Client: The target is a nuclear transport factor 2 family protein from Microbacteriaceae: MPSISAALRDLLGATDLTVEDALTRHVADDYRQSTDGTWIDRAAFAAQLTQLRGFVEHIDIEVKGELTQGASYAERHVITVTGRDGSTGSQEVYLFGEIAADGRFAWLEELTRALPTA

The starting antibody Fv is: VH: EVQLVQSGAEVKKPGSSVKVSCKASGGSFSNSAFSWVRQAPGQGLEWMGGIFIFFVKANYAQKFQGRVTITADESTSTAYMELSSLRSEDTAVYYCARWDFGSAYWELSWGQGTLVTVSS VL: NFMLTQPHSVSESPGKTVTISCTRSSGSIGDNNLYWYQQRPGSAPTTVIYRDDKRASGVPDRFSGSIDSSSNSASLTISGLKTEDEADYYCQSSEDLIYYAVFGGGTKLTVL

Modelled complex:
Amino acid sequence: MPSISAALRDLLGATDLTVEDALTRHVADDYRQSTDGTWIDRAAFAAQLTQLRGFVEHIDIEVKGELTQGASYAERHVITVTGRDGSTGSQEVYLFGEIAADGRFAWLEELTRALPTA
Amino acid sequence: EVQLVQSGAEVKKPGSSVKVSCKASGGSFSNSAFSWVRQAPGQGLEWMGGIFIFFVKANYAQKFQGRVTITADESTSTAYMELSSLRSEDTAVYYCARWDFGSAYWELSWGQGTLVTVSS
Amino acid sequence: NFMLTQPHSVSESPGKTVTISCTRSSGSIGDNNLYWYQQRPGSAPTTVIYRDDKRASGVPDRFSGSIDSSSNSASLTISGLKTEDEADYYCQSSEDLIYYAVFGGGTKLTVL
Repeated sequence: MPSISAALRDLLGATDLTVEDALTRHVADDYRQSTDGTWIDRAAFAAQLTQLRGFVEHIDIEVKGELTQGASYAERHVITVTGRDGSTGSQEVYLFGEIAADGRFAWLEELTRALPTA
Repeated sequence: EVQLVQSGAEVKKPGSSVKVSCKASGGSFSNSAFSWVRQAPGQGLEWMGGIFIFFVKANYAQKFQGRVTITADESTSTAYMELSSLRSEDTAVYYCARWDFGSAYWELSWGQGTLVTVSS
Repeated sequence: NFMLTQPHSVSESPGKTVTISCTRSSGSIGDNNLYWYQQRPGSAPTTVIYRDDKRASGVPDRFSGSIDSSSNSASLTISGLKTEDEADYYCQSSEDLIYYAVFGGGTKLTVL
């Protein structure tokens, strides 16, 4: 069963995978995603991930809910990121998307909300 | 499209404080960093400090350490800069600028500027 | 800490090409950390080049950015100069995140 939380661990977590290998594993060749109303294509997402990997030391994802029905996918999670400078931040994410026939994500649409730190 | 709208011009007396707002629309607010940059008449751009929304972490230029406070309010998508103990040398246009690393817009977007005049 | 050094002014005729330099005193330039801004008189700055060599939205392709790692410098090149290009140009860089910034002193471009 594909999941976005598993994909994020390969994309941003401690991994031996290159950005391109992680993307090839989890998202379709024509993948697009929206974050808070702004769409980017797969190439732009790859560039974003490359930048984030330079800053991110560790991620932790707590899945609050996940549903798959047919090709439709939905997930709610809280992601906590620790930066290499010791900073931490948390974000609540709601997402909806489509799984392609080969089991990779075809597109995702997400809304994000930063959470207070303790 | 990302837009930044700043609060209006202010006239202040020496020793007082000013708080400038910067309301953002478009893009991902929680995946943004905001910089505050000022420009005195006839001078260049001077970075004062910034805030990384995701980490709720502010950093300040050494020159302004102790006089500047930069905050943000997620519920209103607004960043703030407060400068205290104002002097005549603080007369400048104050700009906010936004970097949104959570979208395809990796460039800095600039607000329209807020003129703060400090006079006795 | 580091400094960014720009020439105070440059001038060139319409239709020609001008290059504005920006030299970083310490630490590497060109790690996707170099930005160029245009500021017309009485206006807010606008982004022209981000992350070394990428044009911002709506910026004509006659504007280009480049990095020279051997001299630790960046260049903004404007070809086919137009009178509306007359402005102040600032380079900007950071060591960590782009919200922590050092600006060059600015270069006044005059189009004669």

Consultant: Every structure and binding effect here is predicted by computation rather than measured.

Client: True or false: H:F52G with L:R51Y, numbered sequentially along the heavy (H:) and light (L:) chains, would favor binding.

Consultant: True, by prediction, so this variant becomes the reference. In CDR-L2, L:R51 has no steady contact, whereas tyrosine rests against target Q51, perhaps because a flat ring suits that helix surface. H:52 makes no lasting contact either way, but neither mutation is tested alone.

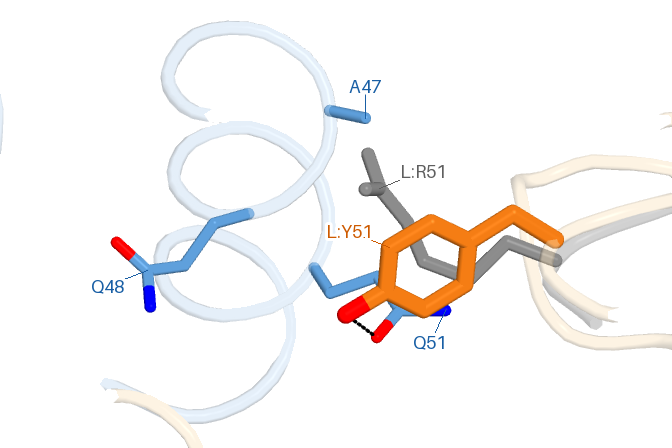
L:R51Y near target A47, Q48 and Q51, with the old side chain overlaid in gray, the new in orange and the target in blue. These views use one predicted model apiece and draw its polar contacts as dashes; some don't hold up in repeat predictions, and the text doesn't count them.

Client: Is H:F54Y with L:D96Y likely to gain or lose affinity?

Consultant: Likely to lose a great deal. H:F54 in CDR-H2 lies on target strand residues V81, G89, S90 and Q91, where a hydroxyl may fit poorly. Replacing L:D96 removes a negative charge near target D85, but the variant has no reliable pose to interpret.

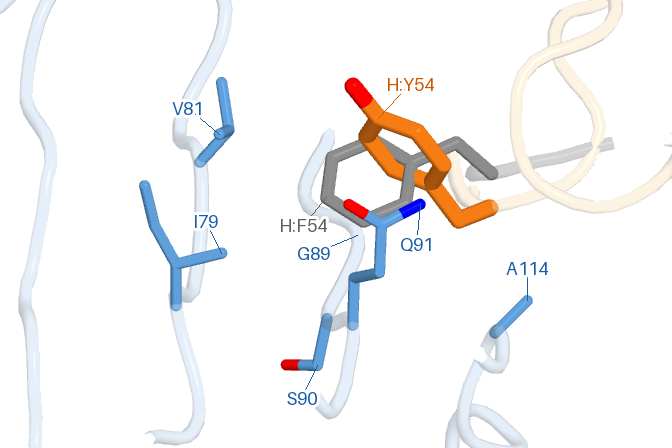
H:F54Y beside target V81, G89, S90 and Q91.

Client: Label H:A33V with L:N33L as gain, loss or neutral.

Consultant: A predicted gain, and both carry forward. Leucine in CDR-L1 meets target Q51, which asparagine does not hold, plausibly covering the glutamine's nonpolar stem. H:33 stays off the target, while H:Y105 picks up target A47.

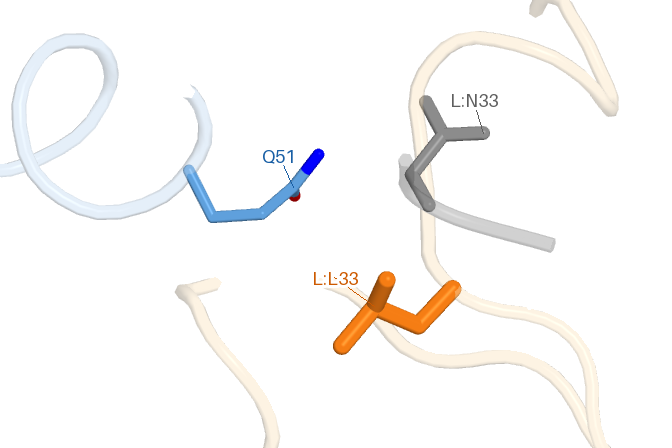
L:N33L beside target Q51.

Client: Briefly, how does H:G102L with H:Y105P change binding?

Consultant: It sharply erodes predicted binding. Leucine reaches target L52, unlike glycine, but proline gives up the tyrosine's packing on target A44 and A47, and the pose shifts. Both mutations restrict the backbone and may reshape CDR-H3.

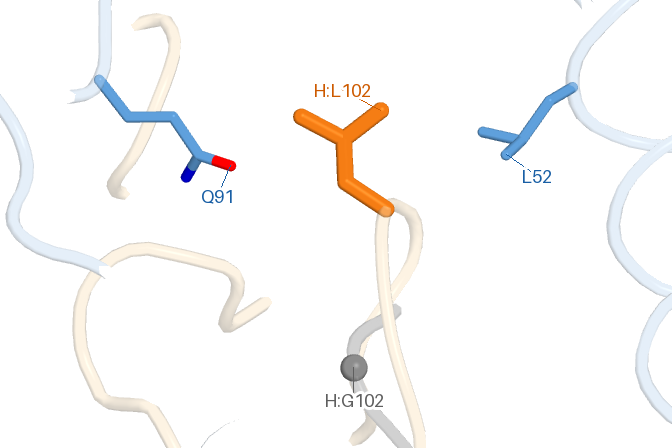
H:G102L near target L52 and Q91, with the old binder overlaid on the new pose.

Client: True or false: H:W106F with L:Y51R would favor binding over the reference.

Consultant: False; it is expected to disfavor binding. Phenylalanine keeps target Q48 and Q51 but loses L52, which the larger tryptophan reaches. Arginine only grazes target A47, where tyrosine covers both A47 and Q51. This helix seems to suit broad rings.

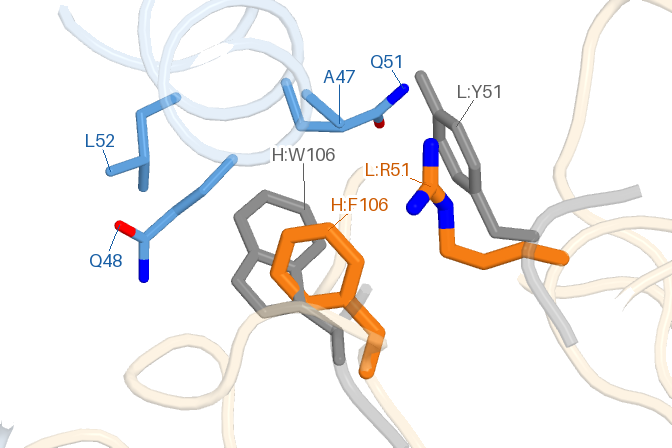
H:W106F and L:Y51R with target A47, Q48, Q51 and L52.

Client: How do you assess H:G27Y with H:Y105T?

Consultant: Likely to lose much affinity. Threonine, probably too short, loses the contact of H:Y105 with target A44 and A47. In CDR-H1, glycine skims target D36 and T38, and its bulky replacement finds no steady partner.

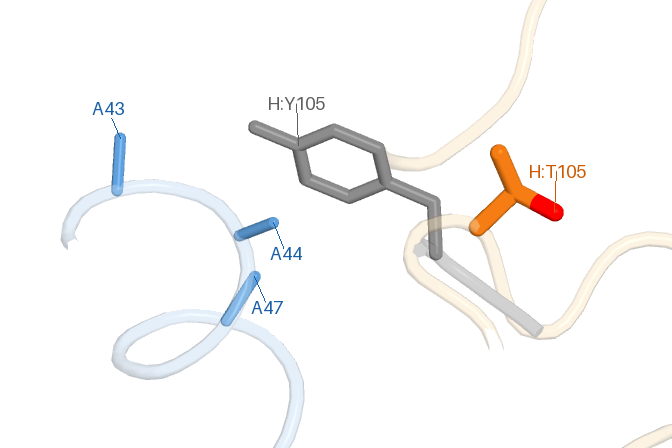
H:Y105T near target A43, A44 and A47.

Client: Gain, loss or neutral for H:S30T with H:F55T?

Consultant: A large predicted loss, with no dependable pose. In the reference, H:S30 hydrogen-bonds to target Q91 and T112, and H:F55 spans target F55, V81, S87, T88 and G89. Threonine could crowd the first site and underfill the second.

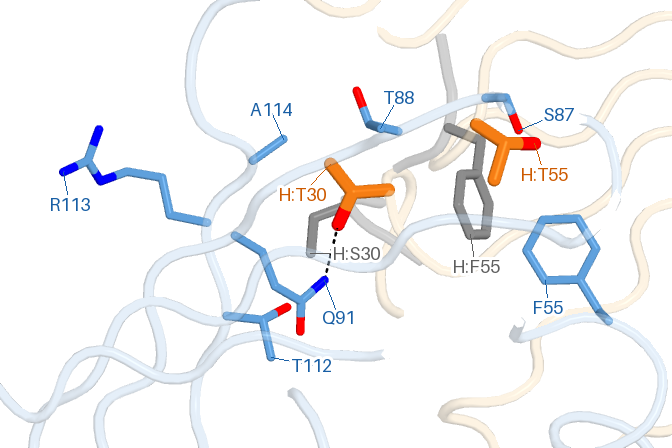
H:S30T and H:F55T with target F55, S87, T88, Q91 and T112.

Client: What does H:Y105K with L:D31L do to binding?

Consultant: It weakens modelled binding. Lysine loses the packing on target A44 and A47, whose methyl groups offer a charge little. Leucine drops the faint touch of L:D31 on target Q51.

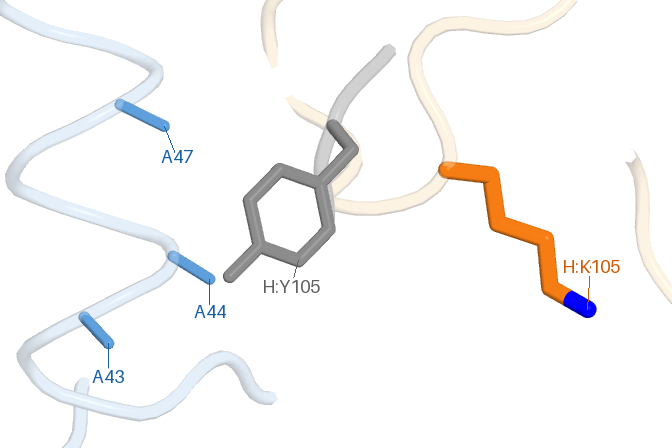
H:Y105K near target A43, A44 and A47.

Client: True or false: H:F54H with H:Y105W would favor binding.

Consultant: False; predicted binding is far worse, and the pose is uncertain. Histidine may be too polar for the site H:F54 fills beside target V81, or tryptophan too bulky against target A44 and A47. This round cannot separate the two.

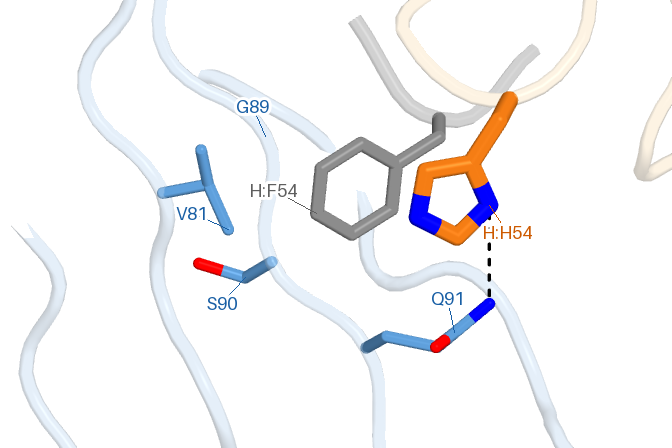
H:F54H beside target V81, G89, S90 and Q91.

Client: Would H:N31R with H:W106I gain or lose affinity?

Consultant: It is likely to lose heavily. Arginine keeps the asparagine's hydrogen bond to target Q91 and adds a salt bridge to E110. However, isoleucine loses the tryptophan's packing across target Q48, Q51 and L52, which may outweigh that addition.

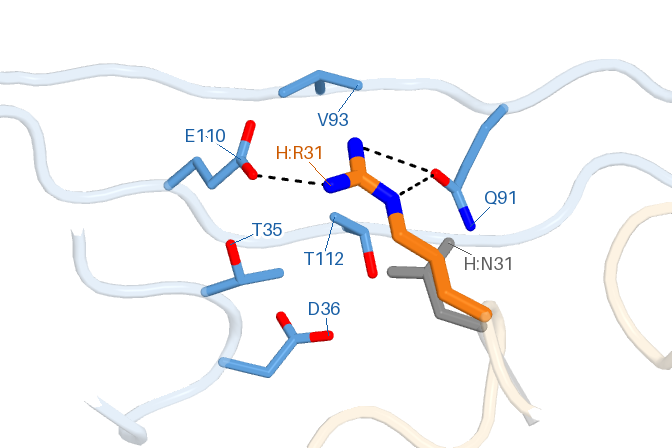
H:N31R among target T35, Q91 and E110.

Client: Which label fits L:L33D with L:L97F?

Consultant: Loss, as computed. In CDR-L3, phenylalanine retains target F55 and adds L52, but H:W106 loses target L52 and Q48, so the rings may compete. Aspartate also gives up the contact of L:L33 with target Q51.

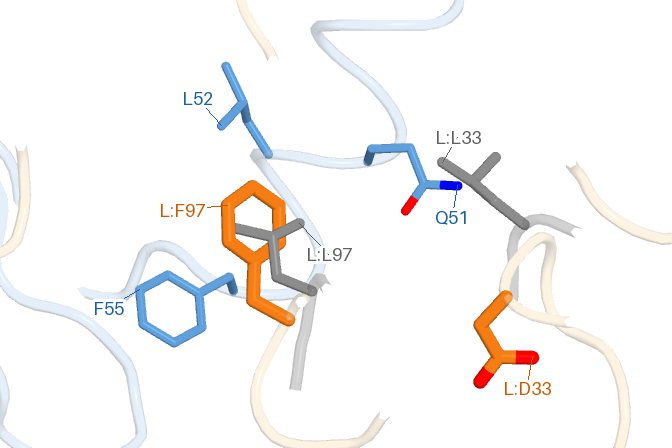
L:L33D and L:L97F with target Q51, L52 and F55.

Client: How does H:G27P with H:G102S affect binding?

Consultant: It erodes predicted binding. Both glycines only brush the target, and neither replacement adds packing. H:S28 loses its hydrogen bond to target T112, and H:S30 those to target Q91 and T112, suggesting that glycine's flexibility helps seat the loops.

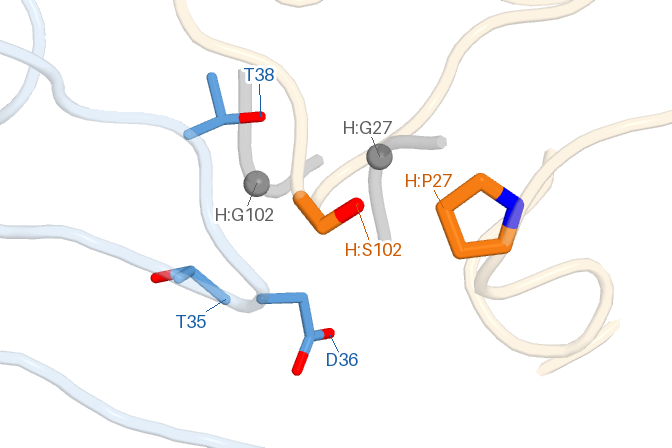
H:G27P and H:G102S near target T35, D36 and T38.

Client: True or false: H:F55N with H:K57L would favor binding.

Consultant: False; it is predicted to disfavor binding strongly. The mutations remove the ring lying against target F55 and V81 and the charge pairing with target D85. Either could matter, but no trustworthy pose emerges.

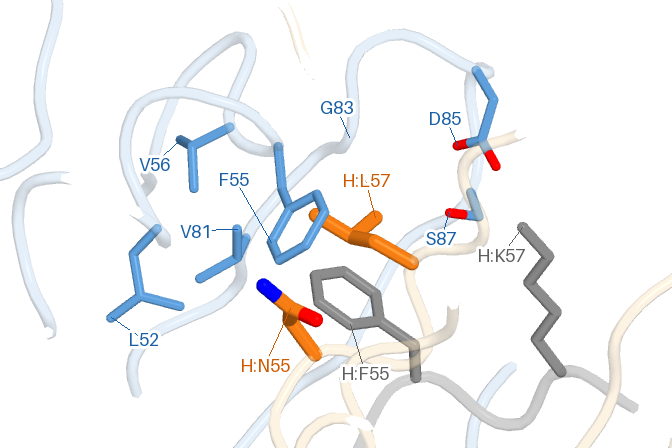
H:F55N and H:K57L with target F55, V81, D85 and S87.

Client: What is your assessment of H:G27L with H:Y105F?

Consultant: Likely a steep fall in affinity. Phenylalanine loses target A44 and A47 despite keeping the ring, so the tyrosine hydroxyl may matter. Leucine merely grazes target T38, and H:S28 and H:S30 again lose hydrogen bonds, so a disturbed CDR-H1 is also plausible.

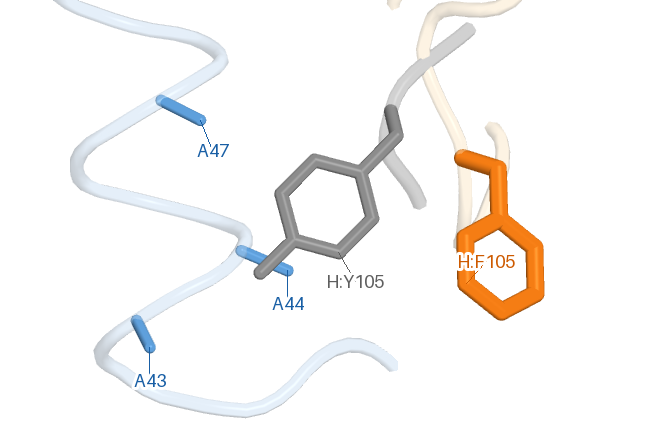
H:Y105F near target A43, A44 and A47.

Client: Is H:S28Q with L:L33N a gain, a loss or neutral?

Consultant: A large computed loss, without a reliable pose. H:S28 hydrogen-bonds to target D36 and T112 in the reference, and glutamine may be too long to do so. The reversion also removes the leucine that rests on target Q51.

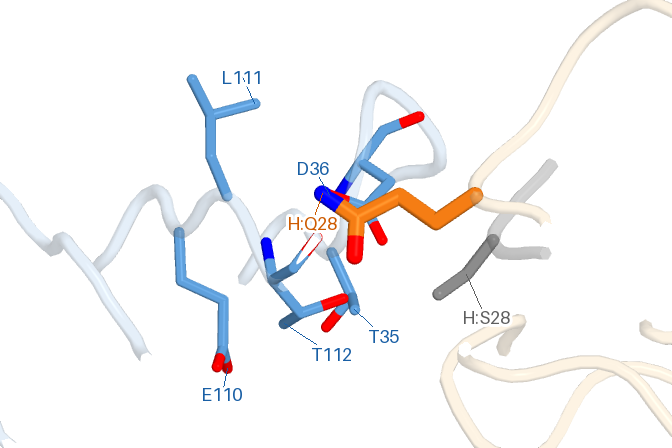
H:S28Q laid onto the reference pose near target D36 and T112.

Client: How does H:S30R with H:S103F change binding?

Consultant: It greatly reduces expected binding. Arginine keeps target T112 and A114 but loses Q91 and R113. Phenylalanine trades the backbone hydrogen bond from H:S103 to target Q48 for packing on T38. The pose shifts and H:S28 loses its hydrogen bonds, perhaps through crowding.

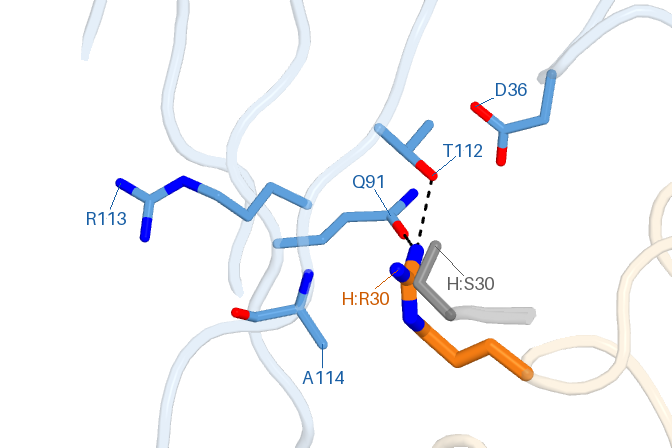
H:S30R among target D36, Q91, T112, R113 and A114.

Client: True or false: H:F101L with L:I98M would favor binding.

Consultant: True, in the predictions, making this the reference. H:101 loses its backbone hydrogen bond to target Q48, but H:G102 gains one. H:Y105 and L:Y51 add hydrogen bonds to the target backbone at A44 and A47, respectively. L:98 has no steady contact before or after, so the benefit looks indirect, possibly from the loops settling differently.

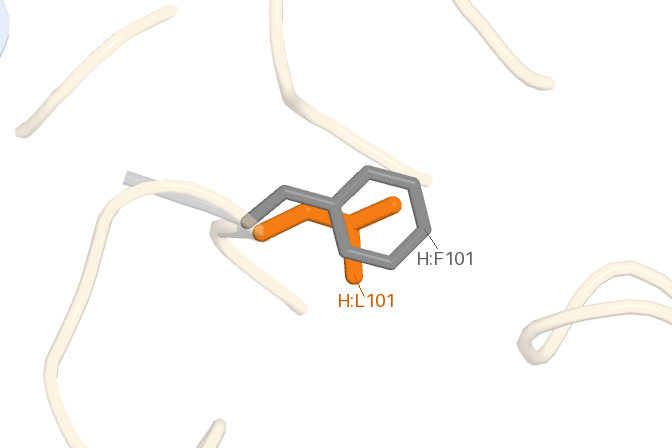
H:F101L, with no target residue near enough to draw.

Client: Which design ranks highest overall?

Consultant: That one, with predicted binding far better than the start. It carries H:A33V, H:F52G, H:F101L, L:N33L, L:R51Y and L:I98M: VH: EVQLVQSGAEVKKPGSSVKVSCKASGGSFSNSVFSWVRQAPGQGLEWMGGIGIFFVKANYAQKFQGRVTITADESTSTAYMELSSLRSEDTAVYYCARWDLGSAYWELSWGQGTLVTVSS VL: NFMLTQPHSVSESPGKTVTISCTRSSGSIGDNLLYWYQQRPGSAPTTVIYYDDKRASGVPDRFSGSIDSSSNSASLTISGLKTEDEADYYCQSSEDLMYYAVFGGGTKLTVL

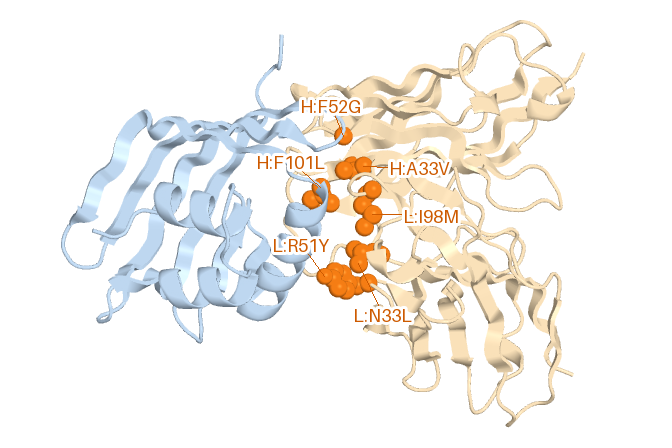
The final complex, with the target pale blue, the binder pale orange and the mutated side chains as orange spheres.

Client: What does this target want from a binder?

Consultant: Along the target's helical face from A44 to F55, the predictions favor aromatic rings at H:Y105, H:W106 and L:Y51, leucines at L:33 and L:97, and backbone hydrogen bonds from H:G102 and H:S103 to target Q48. Around target V81, they favor phenylalanines at H:54 and H:55, with positive H:K57 opposite target D85. Small polar H:S28, H:S30 and H:N31 supply hydrogen bonds to target D36, Q91 and T112.

Because mutations come in pairs, each preference is an inference. Still, the predictions argue against replacing H:G27 or H:G102, enlarging the contacting serines, making H:F54 or H:F55 more polar, exchanging H:Y105 or shrinking H:W106.